A surface that mixes oily side chains with serines and scattered charges asks two things of a binder: cover the hydrophobic parts, and offer partners to the polar groups covered along with them. That was the problem posed by a largely helical site on the Retrotransposon Copia-like N-terminal domain-containing protein of Escallonia rubra, approached here with a nanobody. All structures and effects on binding below came from prediction, and none was measured in a laboratory.

The target sequence, possibly one domain of the protein, was: MVTVASSPSSTSCGTNFLPNNENHFPSIKLTRTNYLYWRTQLMPFLHDHSLFGYLDGSIPSPPTELPLEEGQTQPKPNPEFKLWQEKDQILMSLLISSLTDEVSPLLVDASTSREIWDSLSTALLSVSLYSSPKAGGSEC

The starting nanobody, numbered sequentially along its chain, was: QVQLQESGGGLVQPGGSLRLSCAASGDISSLLIMGWYRQSPGKQRELVATIDSDGYTGHVYSVKGRFTISRENAKNAWYLQMNSLKPEDTGVYYCHAVDLGLRASWGQGTQVTVSS

Predicted structure:
């Protein structure tokens, strides 16, 4: 009884579903020529982990400090900001790790993932508008 | 979760160099992202550099060309080599890791002071 040949099943149509592992961050790296593709590859991960709202502003940063209470001279840190910041910092790390060296100089001193995202969009989307599909992907 | 401990901070003159180390309590080859943040006086914590499990690195613009992140899987450690230090680099430096479940771990921080 031969159950495990080295060949995988070749029935590509129909019944075999690859496991959907939503915990994997896409391995694609952003170049000057693949911005739209890179963005498209990240979107399922960002949605599945509820992270895109940090980038589009629908989950905005809370105030960094609570309002002064009567009798205080120093404002207190806002614990809601700390919770928000933890998620935002994970997202910043993921975004920066996905960049090639040719696009790293586009980053500014960013304090949020949205600032990174907007800088990349500003620098690379307009290039995309002038050079999109005619390039075909042969450029180095 | 992995536990992280920084070392290598200190006082240095402008133009000097320091090397920070982050020691992890477990195998770093299973981490998704390893990195460094810093917090300067009066400012928010900011990302400085990252390195992923495949060795790809990222650096923010203000440190590019001066700082280099690296890792050493056999020692479960990663490093930040800081050259050409400026007073603006003064702050507490934290190592940071993100695991495959998107959970973050932080060190307690090491002080870096650049002053003449």
């Amino acid at each position: 009884m031969v159950t495990v040949a080295s060949s995988p099943s070749s029935t590509s149509c129909g019944t075999n579903f690859l496991p959907n592992n939503e915990n994997h961050f896409p391995s694609i790296k952003l170049t000057r020529t693949n911005y739209l593709y890179w963005r498209t590859q990240l979107m399922p991960f960002l949605h599945d982990h509820s992270l895109f709202g940090y980038l589009d502003g629908s989950i905005p940063s809370p105030p960094t400090e609570l309002p002064l209470e009567e009798g205080q001279t120093q404002p207190k840190p806002n614990p809601e900001f700390k919770l928000w910041q933890e998620k935002d910092q994970i997202l910043m790390s993921l975004l920066i790790s996905s960049l090639t060296d040719e696009v790293s100089p586009l980053l500014v001193d960013a304090s949020t993932s949205r600032e990174i995202w907007d800088s990349l969009s500003t620098a690379l989307l307009s290039v995309s508008l002038y050079s999109s599909p005619k390039a075909g992907g042969s450029e180095c | 979760q992995v536990q992280l401990q920084e070392s290598g901070g200190g006082l240095v003159q402008p133009g000097g160099s320091l090397r920070l180390s982050c020691a992890a309590s477990g195998d770093i080859s299973s981490l998704l992202i390893m990195g460094w943040y810093r917090q300067s006086p009066g400012k928010q914590r900011e990302l400085v550099a990252t390195i992923d499990s495949d060795g790809y690195t990222g650096h923010v613009y203000s440190v590019k060309g001066r700082f280099t992140i690296s890792r050493e899987n056999a020692k479960n450690a990663w490093y930040l080599q800081m050259n050409s230090l400026k007073p603006e680099d003064t702050g507490v430096y934290y190592c940071h890791a993100v695991d495959l479940g998107l959970r973050a771990s932080w060190g307690q921080g090491t002080q870096v002071t650049v002053s003449s």

In the starting model, L32 and I33 of CDR1 lay against target L94, while CDR2 reached target S93 and K29. CDR3 covered target F45, H49 and I90, and framework residues Y37, L47, Y61 and W106 extended the interface. Each design was made from the best one so far, called the parent, and compared with it.

After Y56W in CDR2 and L102R in CDR3, the predicted interface was far less stable. Y56 had rested on target K29, and L102 on target F45 and H49, but the variant could not be placed reliably on the target. A bulkier ring or a charge on an aromatic patch could each have been responsible. The starting design remained the parent.

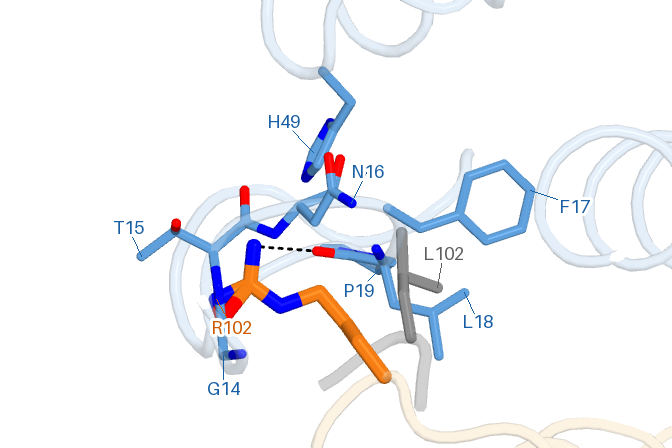
L102R is shown near target residues G14 to P19 and H49, with the old side chain gray, the new one orange and the target blue, as in all close-ups. These views use one predicted model apiece and draw its polar contacts as dashes; the text counts only contacts that most of the models share.

The next design modeled G101S in CDR3, which appeared to leave binding unaffected. Neither glycine nor serine touched the target consistently, so the added hydroxyl had no evident partner. The swap was not kept.

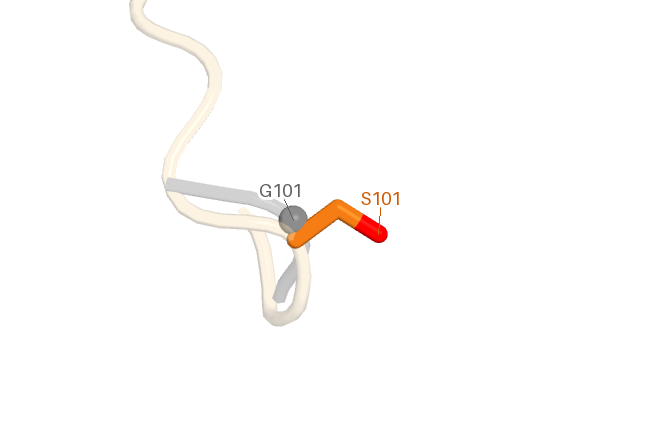
G101S is shown with no target residue close enough to draw.

The computed outcome of D52R in CDR2 was a more stable complex. The aspartate had formed a salt bridge with target K29, whereas the arginine hydrogen-bonded to the backbone of target P26 and lay against S97. Nearby, binder D54 and Y56 picked up target S27, although some contacts with target Q89, I90 and S93 were lost. Arginine's reach and its ability to donate hydrogen bonds may have been worth more than an exposed ion pair. This design became the parent.

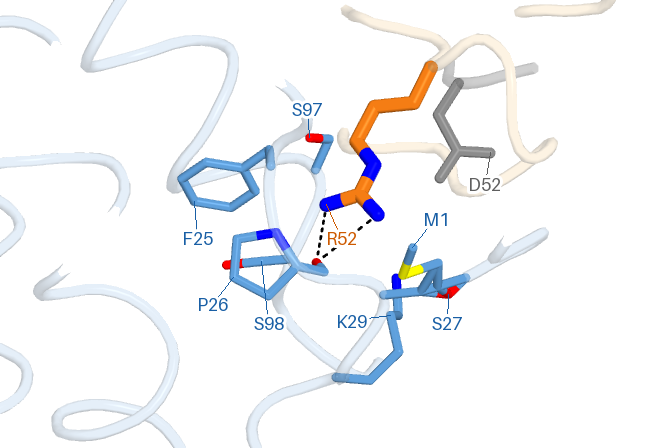
D52R is shown with target F25, P26, S27, K29, S97 and S98.

G101S was then built into the new parent, and the variant was predicted to bind neither more strongly nor more weakly. The position still had no lasting contact with the target, and glycine stayed.

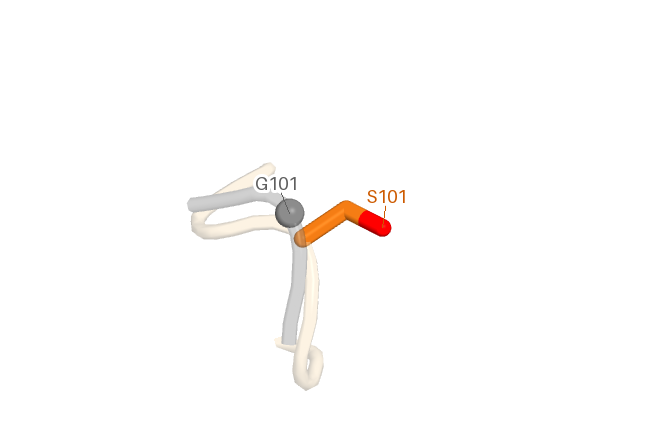
G101S is shown again, with no target residue within drawing distance.

With L100K in CDR3, the modeled interface was plausibly less stable. The leucine had only grazed target N23, H24 and H49, and the lysine held no consistent contact. Binder D54 and Y56 also lost their hold on target S27. So marginal a local change did not readily explain the result, and the parent stood.

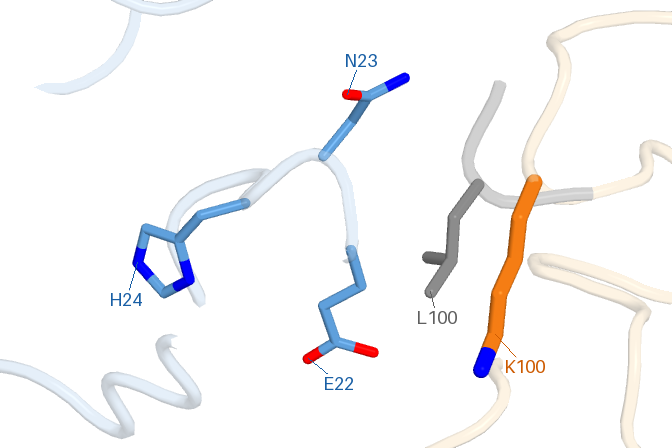
L100K is shown beside target E22, N23 and H24.

Modeled together, G58S in CDR2 and A104S in CDR3 appeared to enhance binding. G58 had only brushed the target, but S58 fitted against target I96 and hydrogen-bonded to the backbone of I96 and L99. Where A104 had skimmed target I90, S104 sat against it and hydrogen-bonded to target E86. Binder T50 moved from target S93 to S97, and Y37 regained its bond to S93. Small hydroxyl side chains can fill a gap while satisfying nearby polar groups, which may explain the gain, though neither swap was tested alone. Both were carried forward.

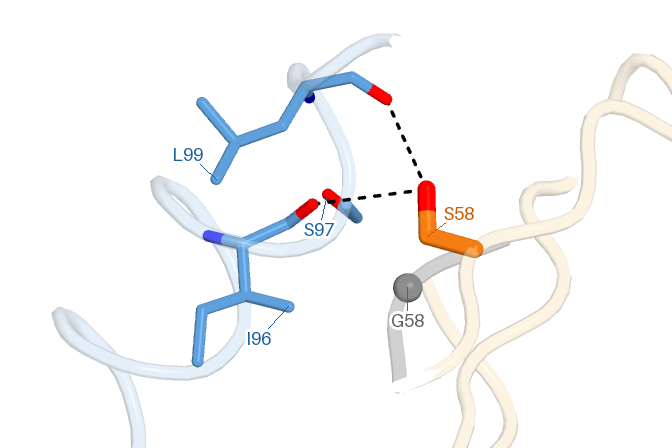
G58S is shown with target I96, S97 and L99.

T50V in CDR2, combined with L102E, was predicted to destabilize the complex greatly. V50 kept the threonine's contact with target S97 and added I96. E102 hydrogen-bonded to target H49 but gave up the leucine's contact with F45. A new hydrogen bond may not repay the cost of stripping water from a carboxylate and uncovering an aromatic ring, but the loss of the T50 hydroxyl could also have mattered. Both swaps were dropped.

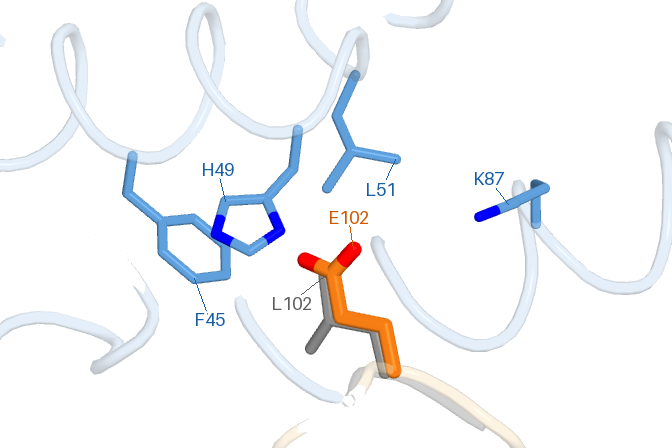
L102E is shown among target F45, H49, L51 and K87.

A variant carrying T50D and S104T was predicted to be a much weaker binder than the parent. T50 had lain against target S97, and S104 against target E86 and I90, but no dependable bound arrangement emerged for the new design. Burying an aspartate or crowding position 104 with a branched side chain were possible causes. The parent was retained.

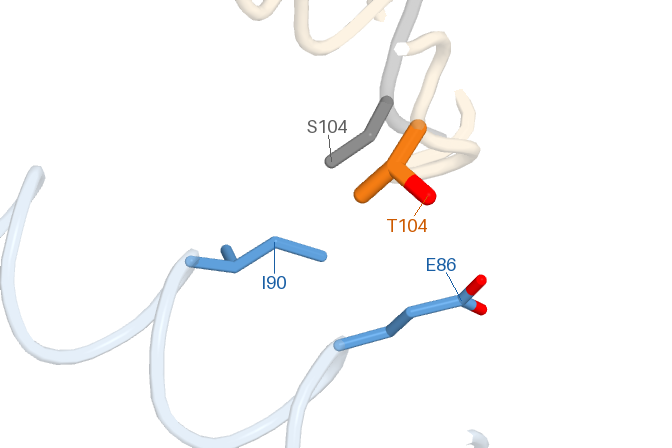
S104T is shown with target E86 and I90.

After L32F in CDR1 and Y56V, the computed interface was less stable. F32 settled onto target F25 and L94, which the leucine had by now only brushed. V56 still touched target K29 but lost the tyrosine's packing on target L99 and its hydrogen bond to that residue's backbone. That loss may have outweighed the added hydrophobic contact, and neither swap was kept.

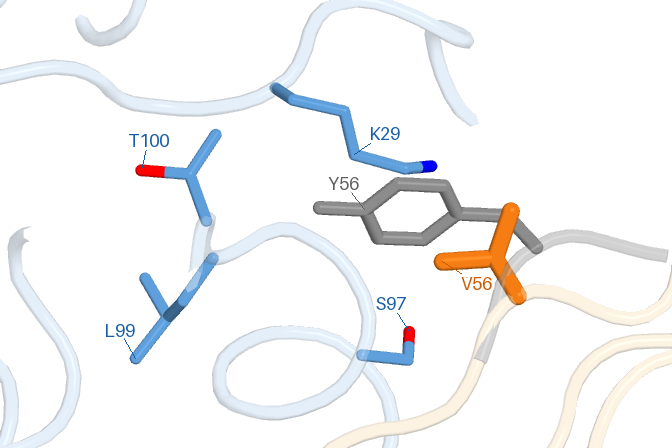
Y56V is shown with target K29, S97, L99 and T100.

The pairing of R52G and S104P appeared to impair binding in the model. In this parent, R52 lay against target F25 and S97 and hydrogen-bonded to both, despite the like charge of target K29 nearby. Glycine made no lasting contact. P104 still touched target E86 and I90 but could not donate the serine's hydrogen bond. Either loss could have accounted for the result, and the parent stayed.

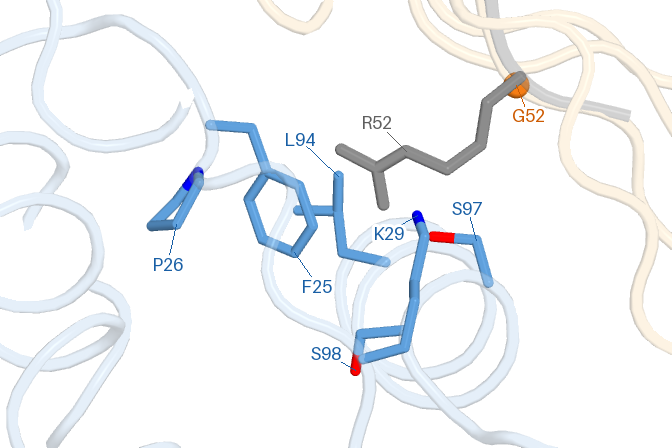
R52G is shown with target F25, P26, K29, L94, S97 and S98.

L100K, repeated on this parent, left the predicted stability of the complex about unchanged. Leucine and lysine alike just brushed target N23. The earlier penalty therefore seemed to depend on the surrounding design rather than on lysine itself. The swap was not adopted.

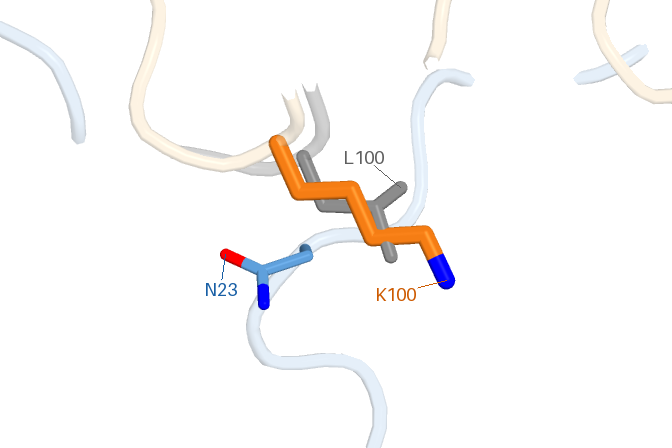
L100K is shown next to target N23.

The T50A variant was predicted to be a weaker binder than its parent. Threonine had packed against target S97, which the shorter alanine hardly reached. Because this swap came alone, it suggested that threonine's fit against the helix mattered, without separating the roles of its methyl and hydroxyl groups. T50 stayed.

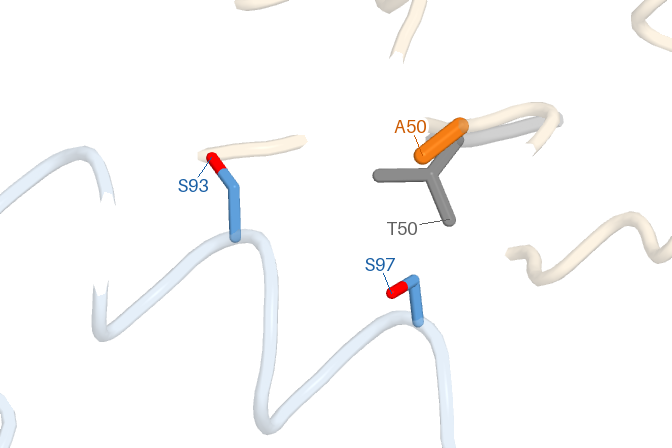
T50A is shown with target S93 and S97.

With L31I in CDR1 and D99T in CDR3, the modeled interface was plausibly more stable. Neither position had a consistent target contact before or after, although binder I33 gained one with target S97. The swaps may have altered the shape of the loops, but the contacts did not establish a cause or say which swap mattered. This design became the parent.

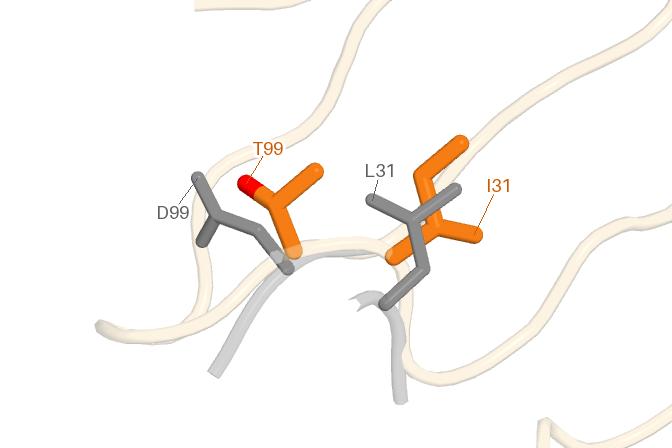
L31I and D99T are shown with no target residue near enough to draw.

Modeling L102I appeared to leave binding much as it was. Isoleucine preserved the contacts with target F45 and H49, added target I90, and made a backbone hydrogen bond to target K87. The patch seemed to accept either aliphatic shape, and the extra contacts brought no clear benefit. Leucine was retained.

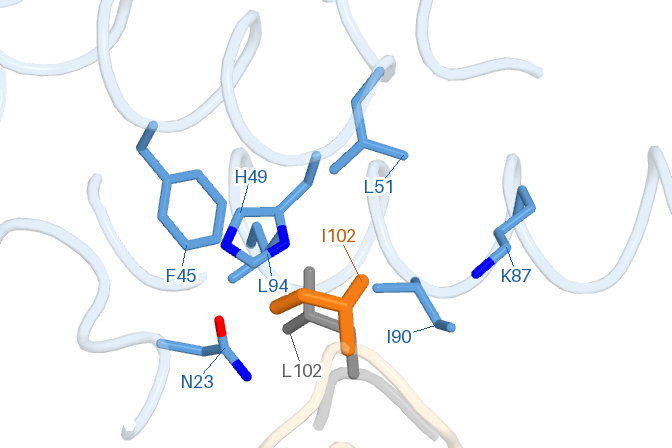
L102I is shown with target F45, H49, K87, I90 and L94.

The computed outcome of I33V in CDR1 with T57A in CDR2 was an essentially unchanged complex. V33 kept target S97 but let go of S93 and L94, while binder T50 gained target I96. Position 57 had no lasting contact in either form. Some trimming here was apparently tolerated, but the parent stood.

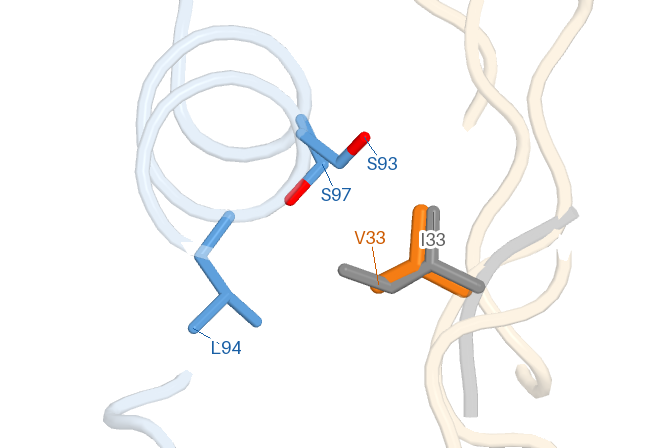
I33V is shown with target S93, L94 and S97.

The L100I variant was predicted to bind about as well as its parent. The leucine had skimmed target N23, and the isoleucine rested on target H24. Trading one peripheral contact for another seemed to count for little, and the swap was not kept.

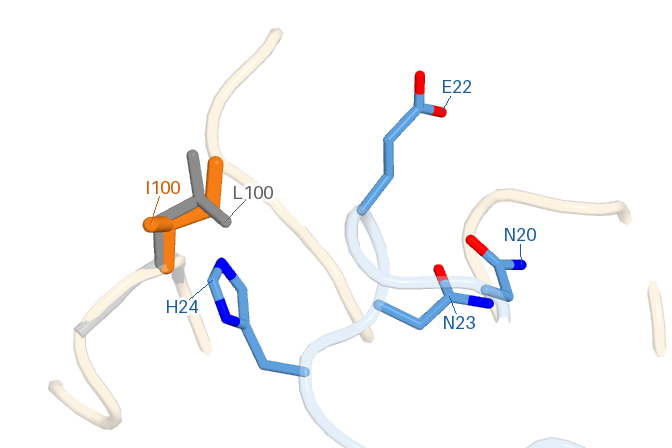
L100I is shown with target N20, E22, N23 and H24.

After Y56T and S104M, the predicted interface was less stable. Like valine before it, T56 kept target K29 but lost the packing and backbone hydrogen bond at target L99. M104 touched target Q89 as well as I90, while binder V98 lost its contact with I90. New contacts from binder R52 and K64 evidently did not compensate. The short side chain at 56, the bulky one at 104, or both may have been responsible, and both were dropped.

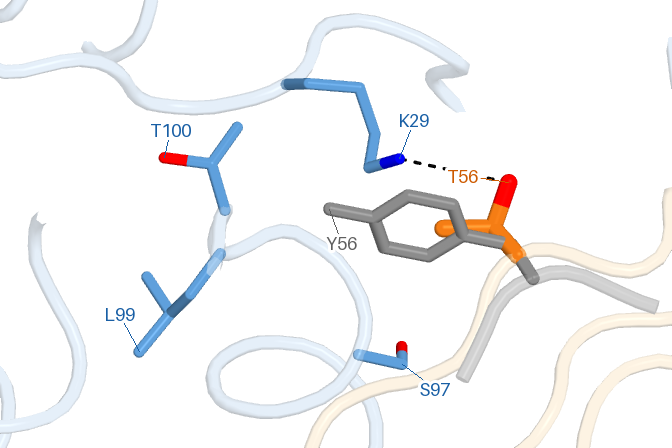
Y56T is shown with target K29, S97, L99 and T100.

The best design overall carried L31I, D52R, G58S, D99T and A104S. It had a confidently modeled interface and was predicted to bind far better than the starting nanobody.

Its sequence was: QVQLQESGGGLVQPGGSLRLSCAASGDISSILIMGWYRQSPGKQRELVATIRSDGYTSHVYSVKGRFTISRENAKNAWYLQMNSLKPEDTGVYYCHAVTLGLRSSWGQGTQVTVSS

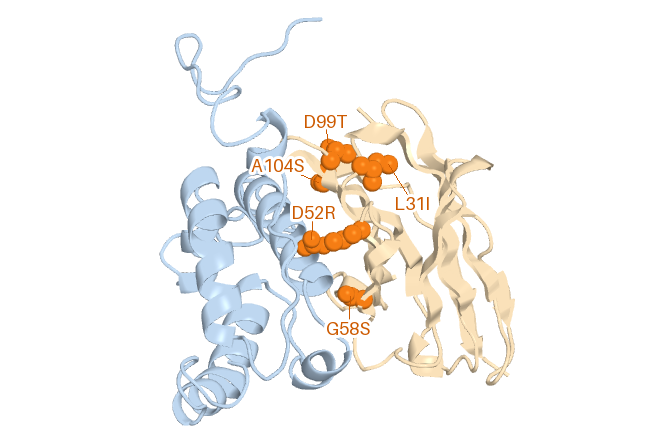
The final complex is shown with the target pale blue, the binder pale orange and the side chains that differ from the start as orange spheres.

The predictions favored a binder whose CDR2 fitted closely around target I96, S97 and L99 and offered hydrogen bonds to the target's backbone. That meant threonine rather than alanine at 50, arginine at 52 even with target K29 close by, a tyrosine at 56 long enough to reach target L99, and serine at 58. In CDR3 they favored an aliphatic residue at 102, leucine or isoleucine, over target F45 and H49. They also favored serine at 104, beside binder V98 on target I90, although its bond to target E86 did not persist in the final model. Binder I33 and framework Y37, L47, Y61, K64 and W106 completed the interface, and I31 and T99 were favored as a pair without touching the target.

The predictions argued against charge at 102, aspartate at 50, glycine at 52, replacing Y56, and threonine, proline or methionine at 104. Each of those warnings came from paired swaps, so they were less certain than the single-swap evidence for T50 and R52. The swaps tried at 100 and 101, on the edge of the site or clear of it, offered no predicted gain.